Biochemist: What surface does the nanobody cover? The target is 50S ribosomal protein L6 from Neorickettsia: MSRVGESSIDISGLDCSFERSTGVVRFSSGEVSVSHSLPGGIFCEVSAGRIQLSAEDDSMSMLLGLHRSLLNNIACGLRKKFQRRLVLNGVGYKAEVRGRYLILYLGYTHNIKYFIFDAVSITAVKPTELLVESSDKHVLGLVVSDLCSLRRYDPYKGKGIFPSDVVMPRKEAKKK

The starting nanobody is: EVQLVESGGGLVQAGGSLRLSCVASGITLSDRVLAWYRQPPGNERDWVATISSYSEIYADSVKGRFTVSRDNAKNTLYLQMNSLEPEDTATYYCWDRRREIWGQGTLVTVSS

In silico complex, binder last:
Amino acid sequence: MSRVGESSIDISGLDCSFERSTGVVRFSSGEVSVSHSLPGGIFCEVSAGRIQLSAEDDSMSMLLGLHRSLLNNIACGLRKKFQRRLVLNGVGYKAEVRGRYLILYLGYTHNIKYFIFDAVSITAVKPTELLVESSDKHVLGLVVSDLCSLRRYDPYKGKGIFPSDVVMPRKEAKKK
Amino acid sequence: EVQLVESGGGLVQAGGSLRLSCVASGITLSDRVLAWYRQPPGNERDWVATISSYSEIYADSVKGRFTVSRDNAKNTLYLQMNSLEPEDTATYYCWDRRREIWGQGTLVTVSS
């Protein structure tokens, strides 16, 4: 007997389809398309502005909840972009956007020029704070990792590029 | 040596279809951010589509007509192009974000 998931998922403003023969749910919004494969025995019903999952039997209740959460995350990500704020901490550290490039001044002999490819948006909220956004969480993670690697956080001086929402540890150098 | 090699280009009439392939050597395409770009004759390269492990994103000019996909077992990136228009005439390139490398390109010509 089928078991319906706890609550339907809001997909207002999104296009969504389910292909029963493959088990694939496809979401799209504007230029972005995201697909998710449901395991055998889990089904999706699409109706005006909502989707509902169901399972063939009660043994699948945890799997049903897992996939409901995954689909909900996809729908939320398509309605609002994934984002991360990065801090540039250090004397003279700053960044600015020039055309398709982010120009970073990180205490090296020359500035660093980072290409902002089409799947990501980078805004210099202020010279020491970047907002990185993408509708694709893989792209977001890749770009955030790239930027942080340009000047890794130094716990002895508290300097580097790092996410604003993470408490970065501090260390003191040992006296010799 | 890392290489990307595009193929599948050719001459096609408006309304037709082509499937482009990009075969990688020296790298594994799984879990990478990859893209298709195109360069119309006498113009700059334009973005066409991006694929990641999460989603596919398309330029407005091609959405609904083009589909990007990848076959990890064959280490190959694809671009399925349907409902081709003369404006789609260009050399098409695949691009790998991590290595920042391009293929040599494959020419697509769409005649009216």

Structural biologist: It covers exposed strands, neighboring loops and helical surface, where hydrophobic side chains lie beside acidic ones. All structures and outcomes here are computed, with binding judged from modelled interfaces rather than measured. Numbering runs sequentially along each chain, without an antibody scheme. Mutated residues are always the binder's, and the partners they touch are the target's.

Biochemist: Take alanine in place of Ser52, in CDR2. The serine hydrogen-bonds to Asp136 and rests against His138.

Structural biologist: That is predicted to destabilize the complex greatly, leaving no reliable pose. Alanine lacks the hydroxyl, which probably helps position this loop.

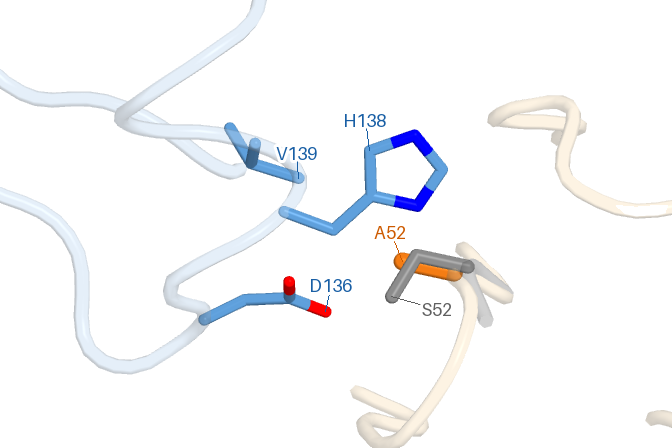
Alanine in place of Ser52, overlaid on the earlier pose near Asp136 and His138, with the old side chain gray, the new one orange and target residues blue. The close-ups each come from a single predicted structure, whose polar contacts are dashed; the discussion ignores those that don't recur across predictions.

Biochemist: What about alanine in place of Val33? This CDR1 residue packs against Phe117, His138, Val139 and Leu142.

Structural biologist: The variant ranks far worse, and its placement is uncertain. A lone methyl group presumably covers too little of that largely hydrophobic patch.

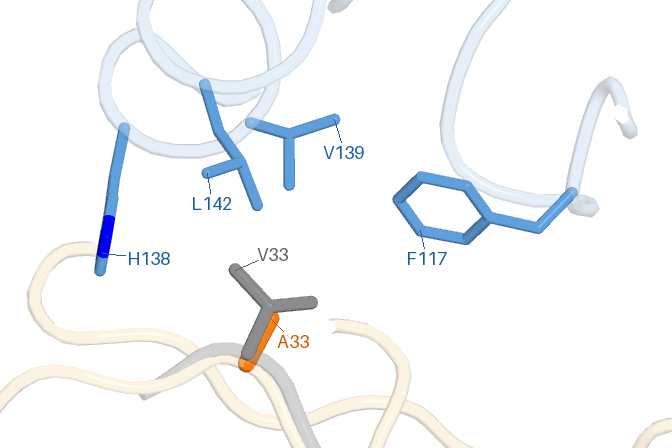
Alanine in place of Val33, overlaid on the earlier pose beside Phe117, Val139 and Leu142.

Biochemist: Now asparagine in place of Thr50 and arginine in place of Tyr54, both in CDR2. Thr50 touches Ala119, while Tyr54 lies against Val34, Ile74, Phe82, Asp136 and Lys137.

Structural biologist: The pair comes out far behind in the prediction, with no trustworthy docking. Arginine may suit the ring's hydrophobic neighbors poorly, but either mutation could be responsible.

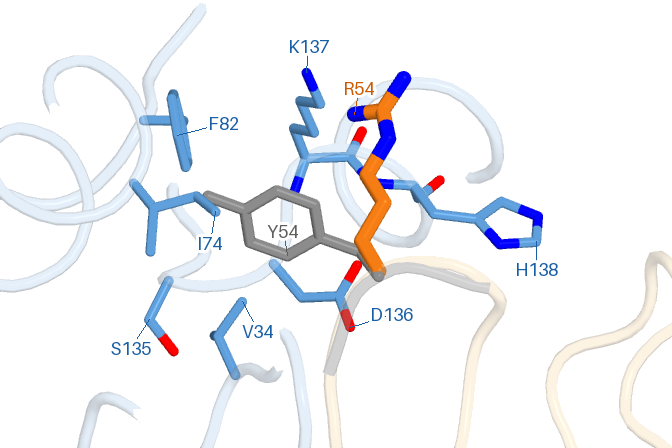
Arginine in place of Tyr54, overlaid on the earlier pose near Val34, Ile74 and Phe82.

Biochemist: In CDR3, Arg97 hydrogen-bonds to Tyr114, packs against Phe117 and forms a salt bridge with Asp146. What does asparagine in place of Arg97 do?

Structural biologist: It is expected to make a much weaker binder, and no clear arrangement emerges. Asparagine may be too short to lie along Phe117 and still reach Asp146.

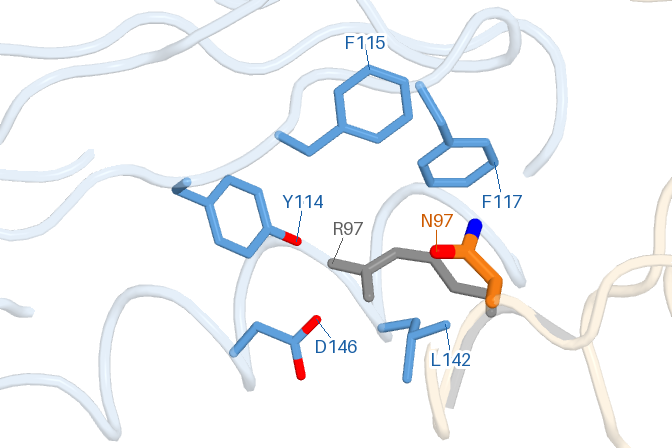
Asparagine in place of Arg97, overlaid on the earlier pose near Tyr114, Phe117 and Asp146.

Biochemist: And tyrosine in place of Ser55? This CDR2 serine touches Val34 and hydrogen-bonds to Asp136 through both backbone and side chain.

Structural biologist: That is predicted to be very harmful. The binder finds no convincing seat, perhaps because a ring crowds the space the serine fits.

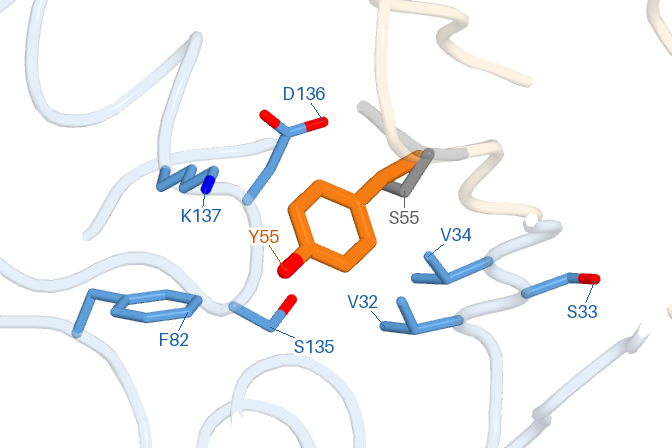
Tyrosine in place of Ser55, overlaid on the earlier pose beside Val34 and Asp136.

Biochemist: Tyr58, also in CDR2, makes a backbone-to-backbone hydrogen bond with Glu31. How does phenylalanine in place of Tyr58 fare?

Structural biologist: It ranks about the same, so the starting design remains the running best. Phenylalanine only grazes Glu31, but the tyrosine hydroxyl seems dispensable, which fits a contact made through the backbone.

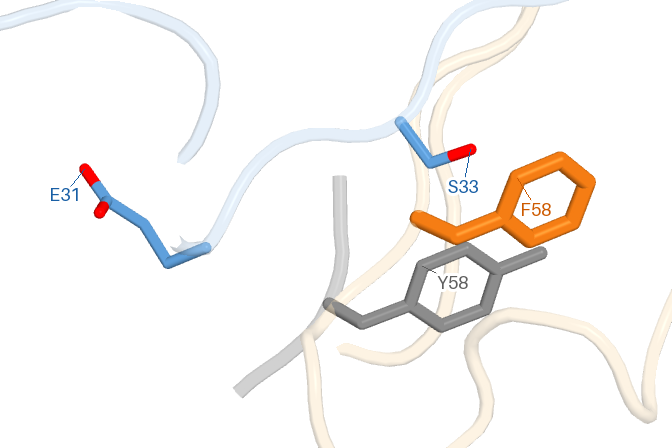
Phenylalanine in place of Tyr58, with the target's Glu31 and Ser33.

Biochemist: Consider threonine in place of Ser53 with asparagine in place of Tyr54. Ser53 hydrogen-bonds to His138, and Tyr54 has its contacts around Val34, Ile74 and Phe82.

Structural biologist: Together they rank far worse and yield no dependable pose. Losing the aromatic packing is a plausible cause, though threonine's extra methyl could also disturb the loop.

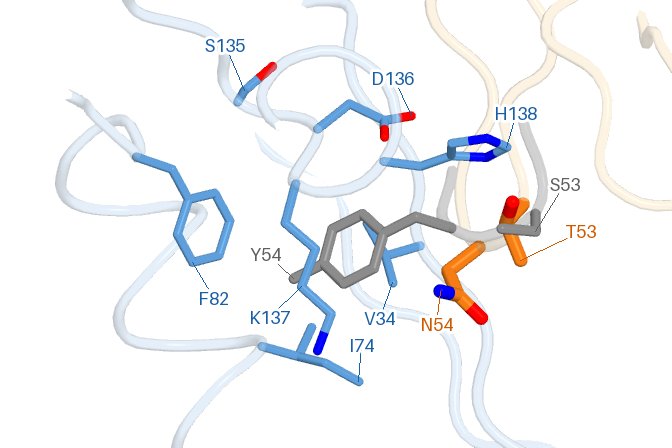
Threonine in place of Ser53 and asparagine in place of Tyr54, overlaid on the earlier pose near Val34, Phe82 and His138.

Biochemist: What of alanine in place of Arg99, a CDR3 residue with no consistent target contact?

Structural biologist: It comes out ahead in the prediction and becomes the running best. Alanine makes no lasting contact either, so the contacts do not explain the gain.

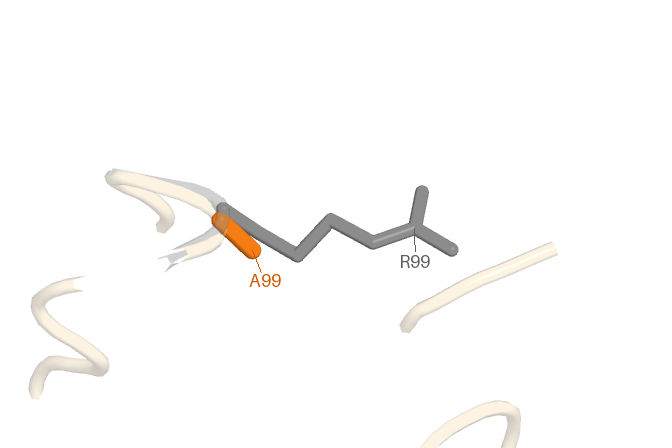
Alanine in place of Arg99, with no target residue close enough to be drawn.

Biochemist: Keeping Ala99, add aspartate in place of Ser52 and isoleucine in place of Tyr58. The old residues hydrogen-bond to Asp136 and the Glu31 backbone, respectively.

Structural biologist: This variant is predicted to destabilize the complex severely, and its position is unresolved. A carboxylate beside Asp136 would likely be repelled, although isoleucine may share the blame.

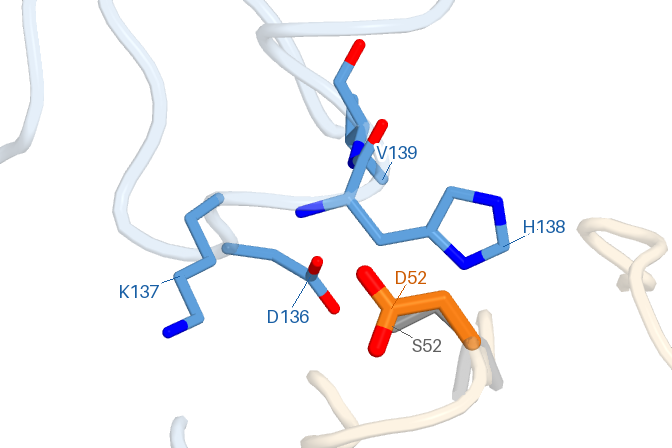
Aspartate in place of Ser52, overlaid on the earlier pose beside Asp136 and His138.

Biochemist: Next is arginine in place of Tyr54 with tyrosine in place of Arg98. Here Tyr54 packs against Val34, Phe82, Asp136 and Lys137, while Arg98 in CDR3 just brushes Leu142.

Structural biologist: It is expected to be a far weaker binder, with no credible docking. Each variant lacking Tyr54 has fallen behind, which suggests the ring matters, but each carries another mutation too.

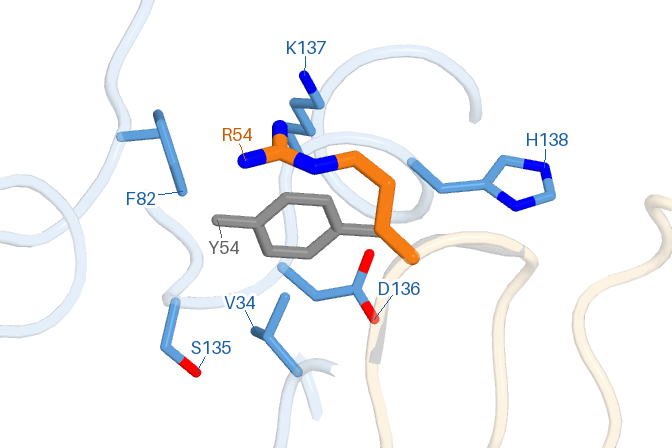
Arginine in place of Tyr54, overlaid on the earlier pose near Val34, Phe82 and Lys137.

Biochemist: How about glycine in place of Val33, which sits on Phe117, His138, Val139 and Leu142?

Structural biologist: It ranks worse. The binder adopts a different pose, with glycine making no steady target contact. As with alanine, lost hydrophobic packing is the likely cause, and the altered pose may be why the drop is smaller.

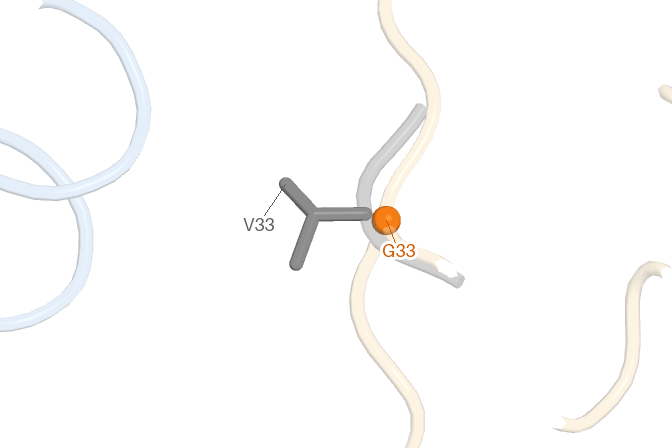
Glycine in place of Val33, with the old binder laid onto the new pose and no target residue near enough to draw.

Biochemist: Now threonine in place of Ser52 and glutamine in place of Glu56, both in CDR2. Ser52 contacts Asp136 and His138. Glu56 forms a salt bridge with Arg26 and pairs its backbone with Ser33.

Structural biologist: The pair is predicted to stabilize the complex greatly and becomes the running best. Thr52 only skims Asp136 and Val139, while Gln56 pairs its backbone with the target's Ser35. In the binder's framework, Tyr37 gains contacts with Phe115 and the Asp118 backbone, and Trp47 with Val32. The binder's Val33 loses His138, Val139 and Leu142.

CDR2 appears to slide along the target strand into a better fit, where the old hydrogen bond to Asp136 and the salt bridge are unnecessary. Neither mutation can be credited alone.

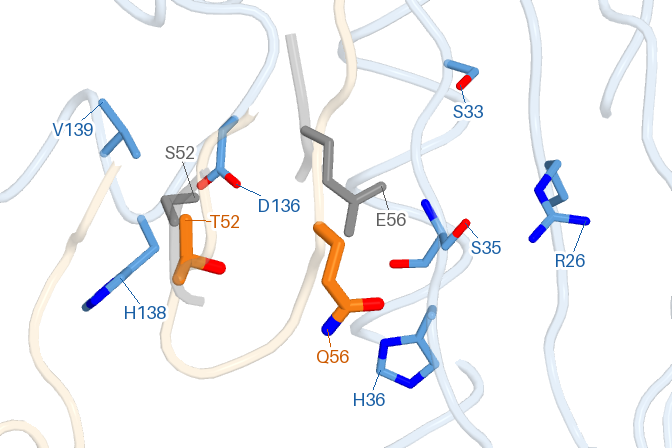
Threonine in place of Ser52 and glutamine in place of Glu56, with the target's Arg26, Ser33, Ser35 and Asp136.

Biochemist: On that background, Val33 packs only against Phe117. What happens with isoleucine in place of Val33?

Structural biologist: It comes out behind in the prediction. Yet isoleucine touches Val139 and Leu142 as well as Phe117, and the binder's Tyr37 gains a hydrogen bond to Asp118. The contacts do not account for the loss; valine may simply be the best-fitting size.

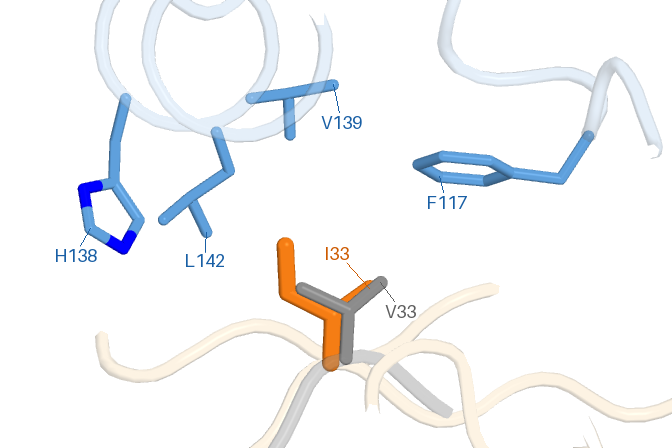
Isoleucine in place of Val33, beside Phe117, Val139 and Leu142.

Biochemist: Take aspartate in place of Ser55 and arginine in place of Trp95. Ser55 now lightly touches Val34, Ser35, His36 and Ile74, and Trp95 in CDR3 lies against Phe115 and Phe117.

Structural biologist: The combination is predicted to be highly harmful and gives no settled pose. Both mutations put charge beside hydrophobic surface, and one removes a large aromatic ring, so either could explain it.

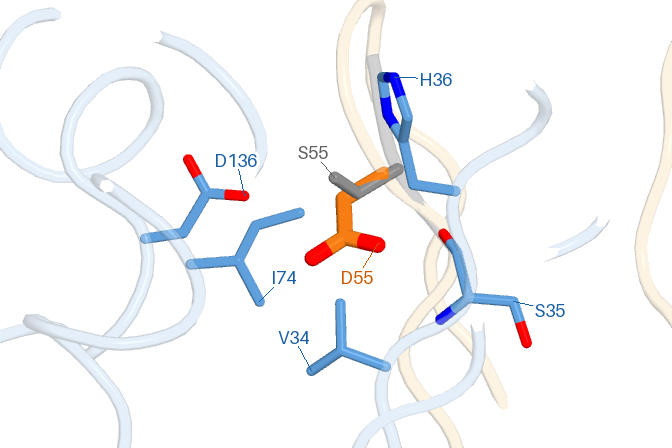
Aspartate in place of Ser55, overlaid on the earlier pose near Val34, His36 and Ile74.

Biochemist: And glycine in place of Ser55 with valine in place of Ile57? The serine has those light contacts, and Ile57 in CDR2 packs against Val34.

Structural biologist: That variant ranks far worse, with no reliable placement. Glycine may loosen the loop, and valine may reach Val34 less well, but their effects cannot be separated.

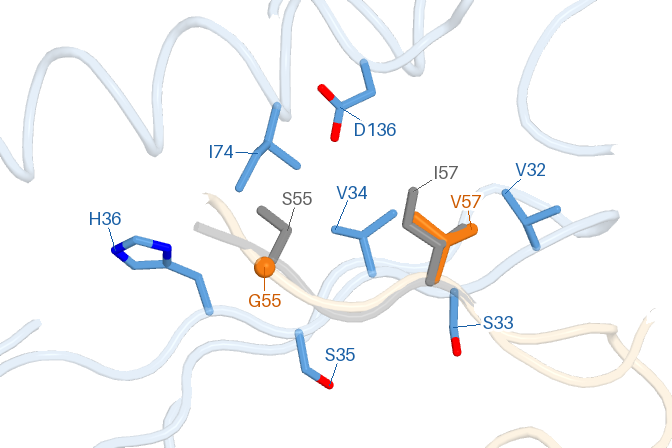
Glycine in place of Ser55 and valine in place of Ile57, overlaid on the earlier pose near Val34, Ser35 and His36.

Biochemist: What about threonine in place of Ser55 alone, at that same spot by Val34, Ser35, His36 and Ile74?

Structural biologist: It is expected to be a weaker binder. Threonine hydrogen-bonds to His36, but the binder's Tyr54 loses its backbone bond to that residue, instead pairing with Ser37 and touching His67. The binder's Gln56 also packs against Ser35. Even an added methyl seems to reposition the loop, so serine may suit its shape best.

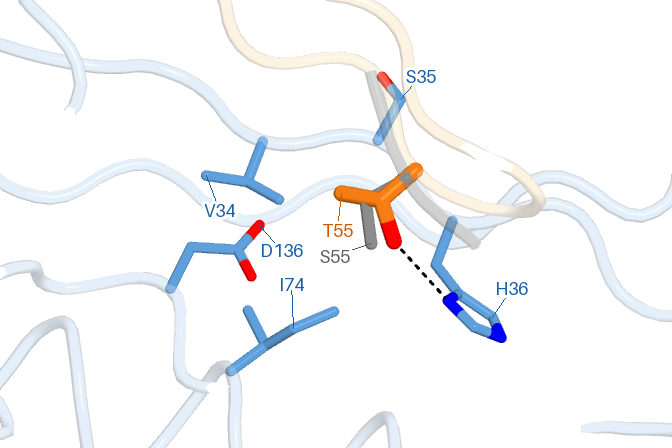
Threonine in place of Ser55, beside Val34, Ser35 and His36.

Biochemist: Consider asparagine in place of Ser53 and tryptophan in place of Arg97. Ser53 now hardly meets His138, while Arg97 packs against Phe117 and Leu142 and keeps its salt bridge with Asp146.

Structural biologist: They come out far behind in the prediction, without a well-defined complex. A rigid indole may be unable to cross the hydrophobic patch and also satisfy Asp146, though the asparagine could contribute.

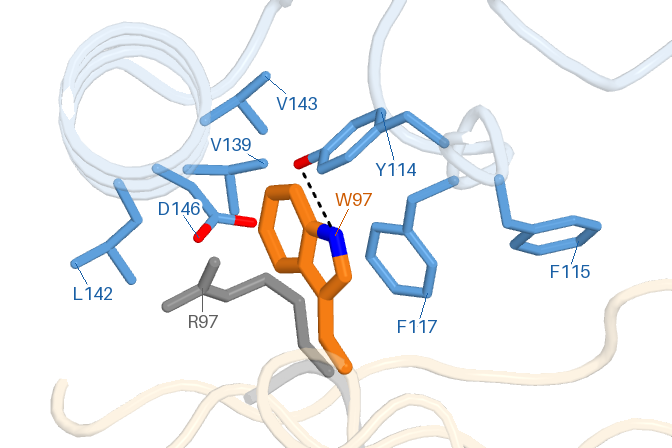
Tryptophan in place of Arg97, overlaid on the earlier pose near Phe117, Leu142 and Asp146.

Biochemist: How do glutamine in place of Arg97 and glutamine in place of Glu100 fare? Arg97 has those same partners, and Glu100 in CDR3 just grazes Tyr114.

Structural biologist: They are predicted to be helpful, making this the running best. Gln97 packs against Phe117 and hydrogen-bonds to Asp146, while Gln100 rests on Tyr114 and hydrogen-bonds to the Phe115 backbone. Elsewhere, the binder's Val33 regains Val139, its Tyr37 gains a hydrogen bond to Asp118, and its Arg45 backbone bonds to the target's Arg100.

Position 97 thus seems to need reach and a hydrogen-bond donor more than charge, with glutamine spanning a gap asparagine may not. The gain belongs to the pair.

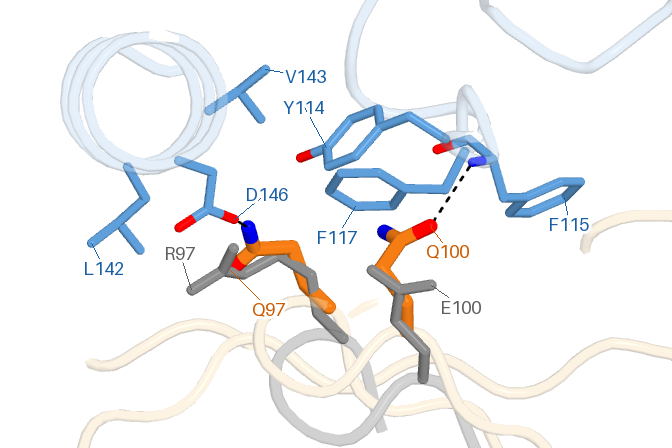
Glutamine in place of both Arg97 and Glu100, with Tyr114, Phe115, Phe117 and Asp146.

Biochemist: Which design is best overall?

Structural biologist: That last variant, carrying Thr52, Gln56, Gln97, Ala99 and Gln100. It ranks far better than the start and has a confidently predicted interface: EVQLVESGGGLVQAGGSLRLSCVASGITLSDRVLAWYRQPPGNERDWVATITSYSQIYADSVKGRFTVSRDNAKNTLYLQMNSLEPEDTATYYCWDQRAQIWGQGTLVTVSS

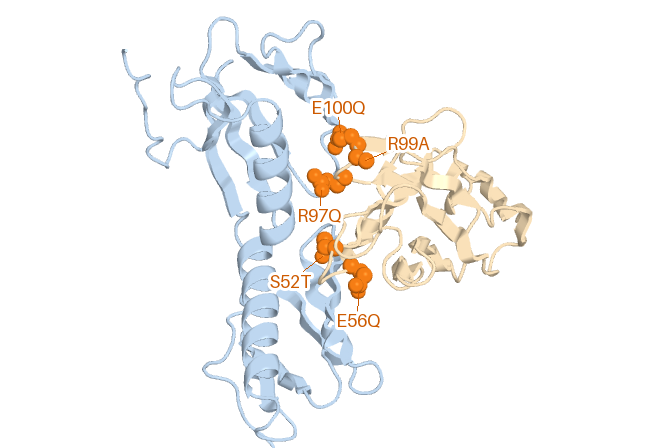
The whole final complex, with the target pale blue, the binder pale orange and side chains that differ from the start as orange spheres.

Biochemist: So what does this target want from a binder?

Structural biologist: The predictions favor hydrophobic cover for the target's Phe115, Phe117, Val139 and Leu142, shared among the binder's Val33, Tyr37, Trp95 and Trp102. They also favor backbone pairing along the target's strand, with the binder's Gln56, Tyr58 and Asp60 meeting Ser35, Ser33 and Glu31. Alongside, the binder's Ile57 packs against Val34 and its aromatic Tyr54 against Leu70 and His138.

Neutral hydrogen-bonding side chains suit the polar edges, with the binder's Tyr37 at Asp118, Gln97 at Asp146 and Gln100 at the Phe115 backbone. The favored binder also has a small hydroxyl-bearing residue at 52, serine at 55 and alanine at 99.

The predictions argue against shrinking or enlarging the binder's Val33, adding bulk at 55 or shortening 97 to asparagine. Less certainly, because the mutations came in pairs, they disfavor losing the rings at 54 and 95, aspartate at 52 or 55, and tryptophan at 97.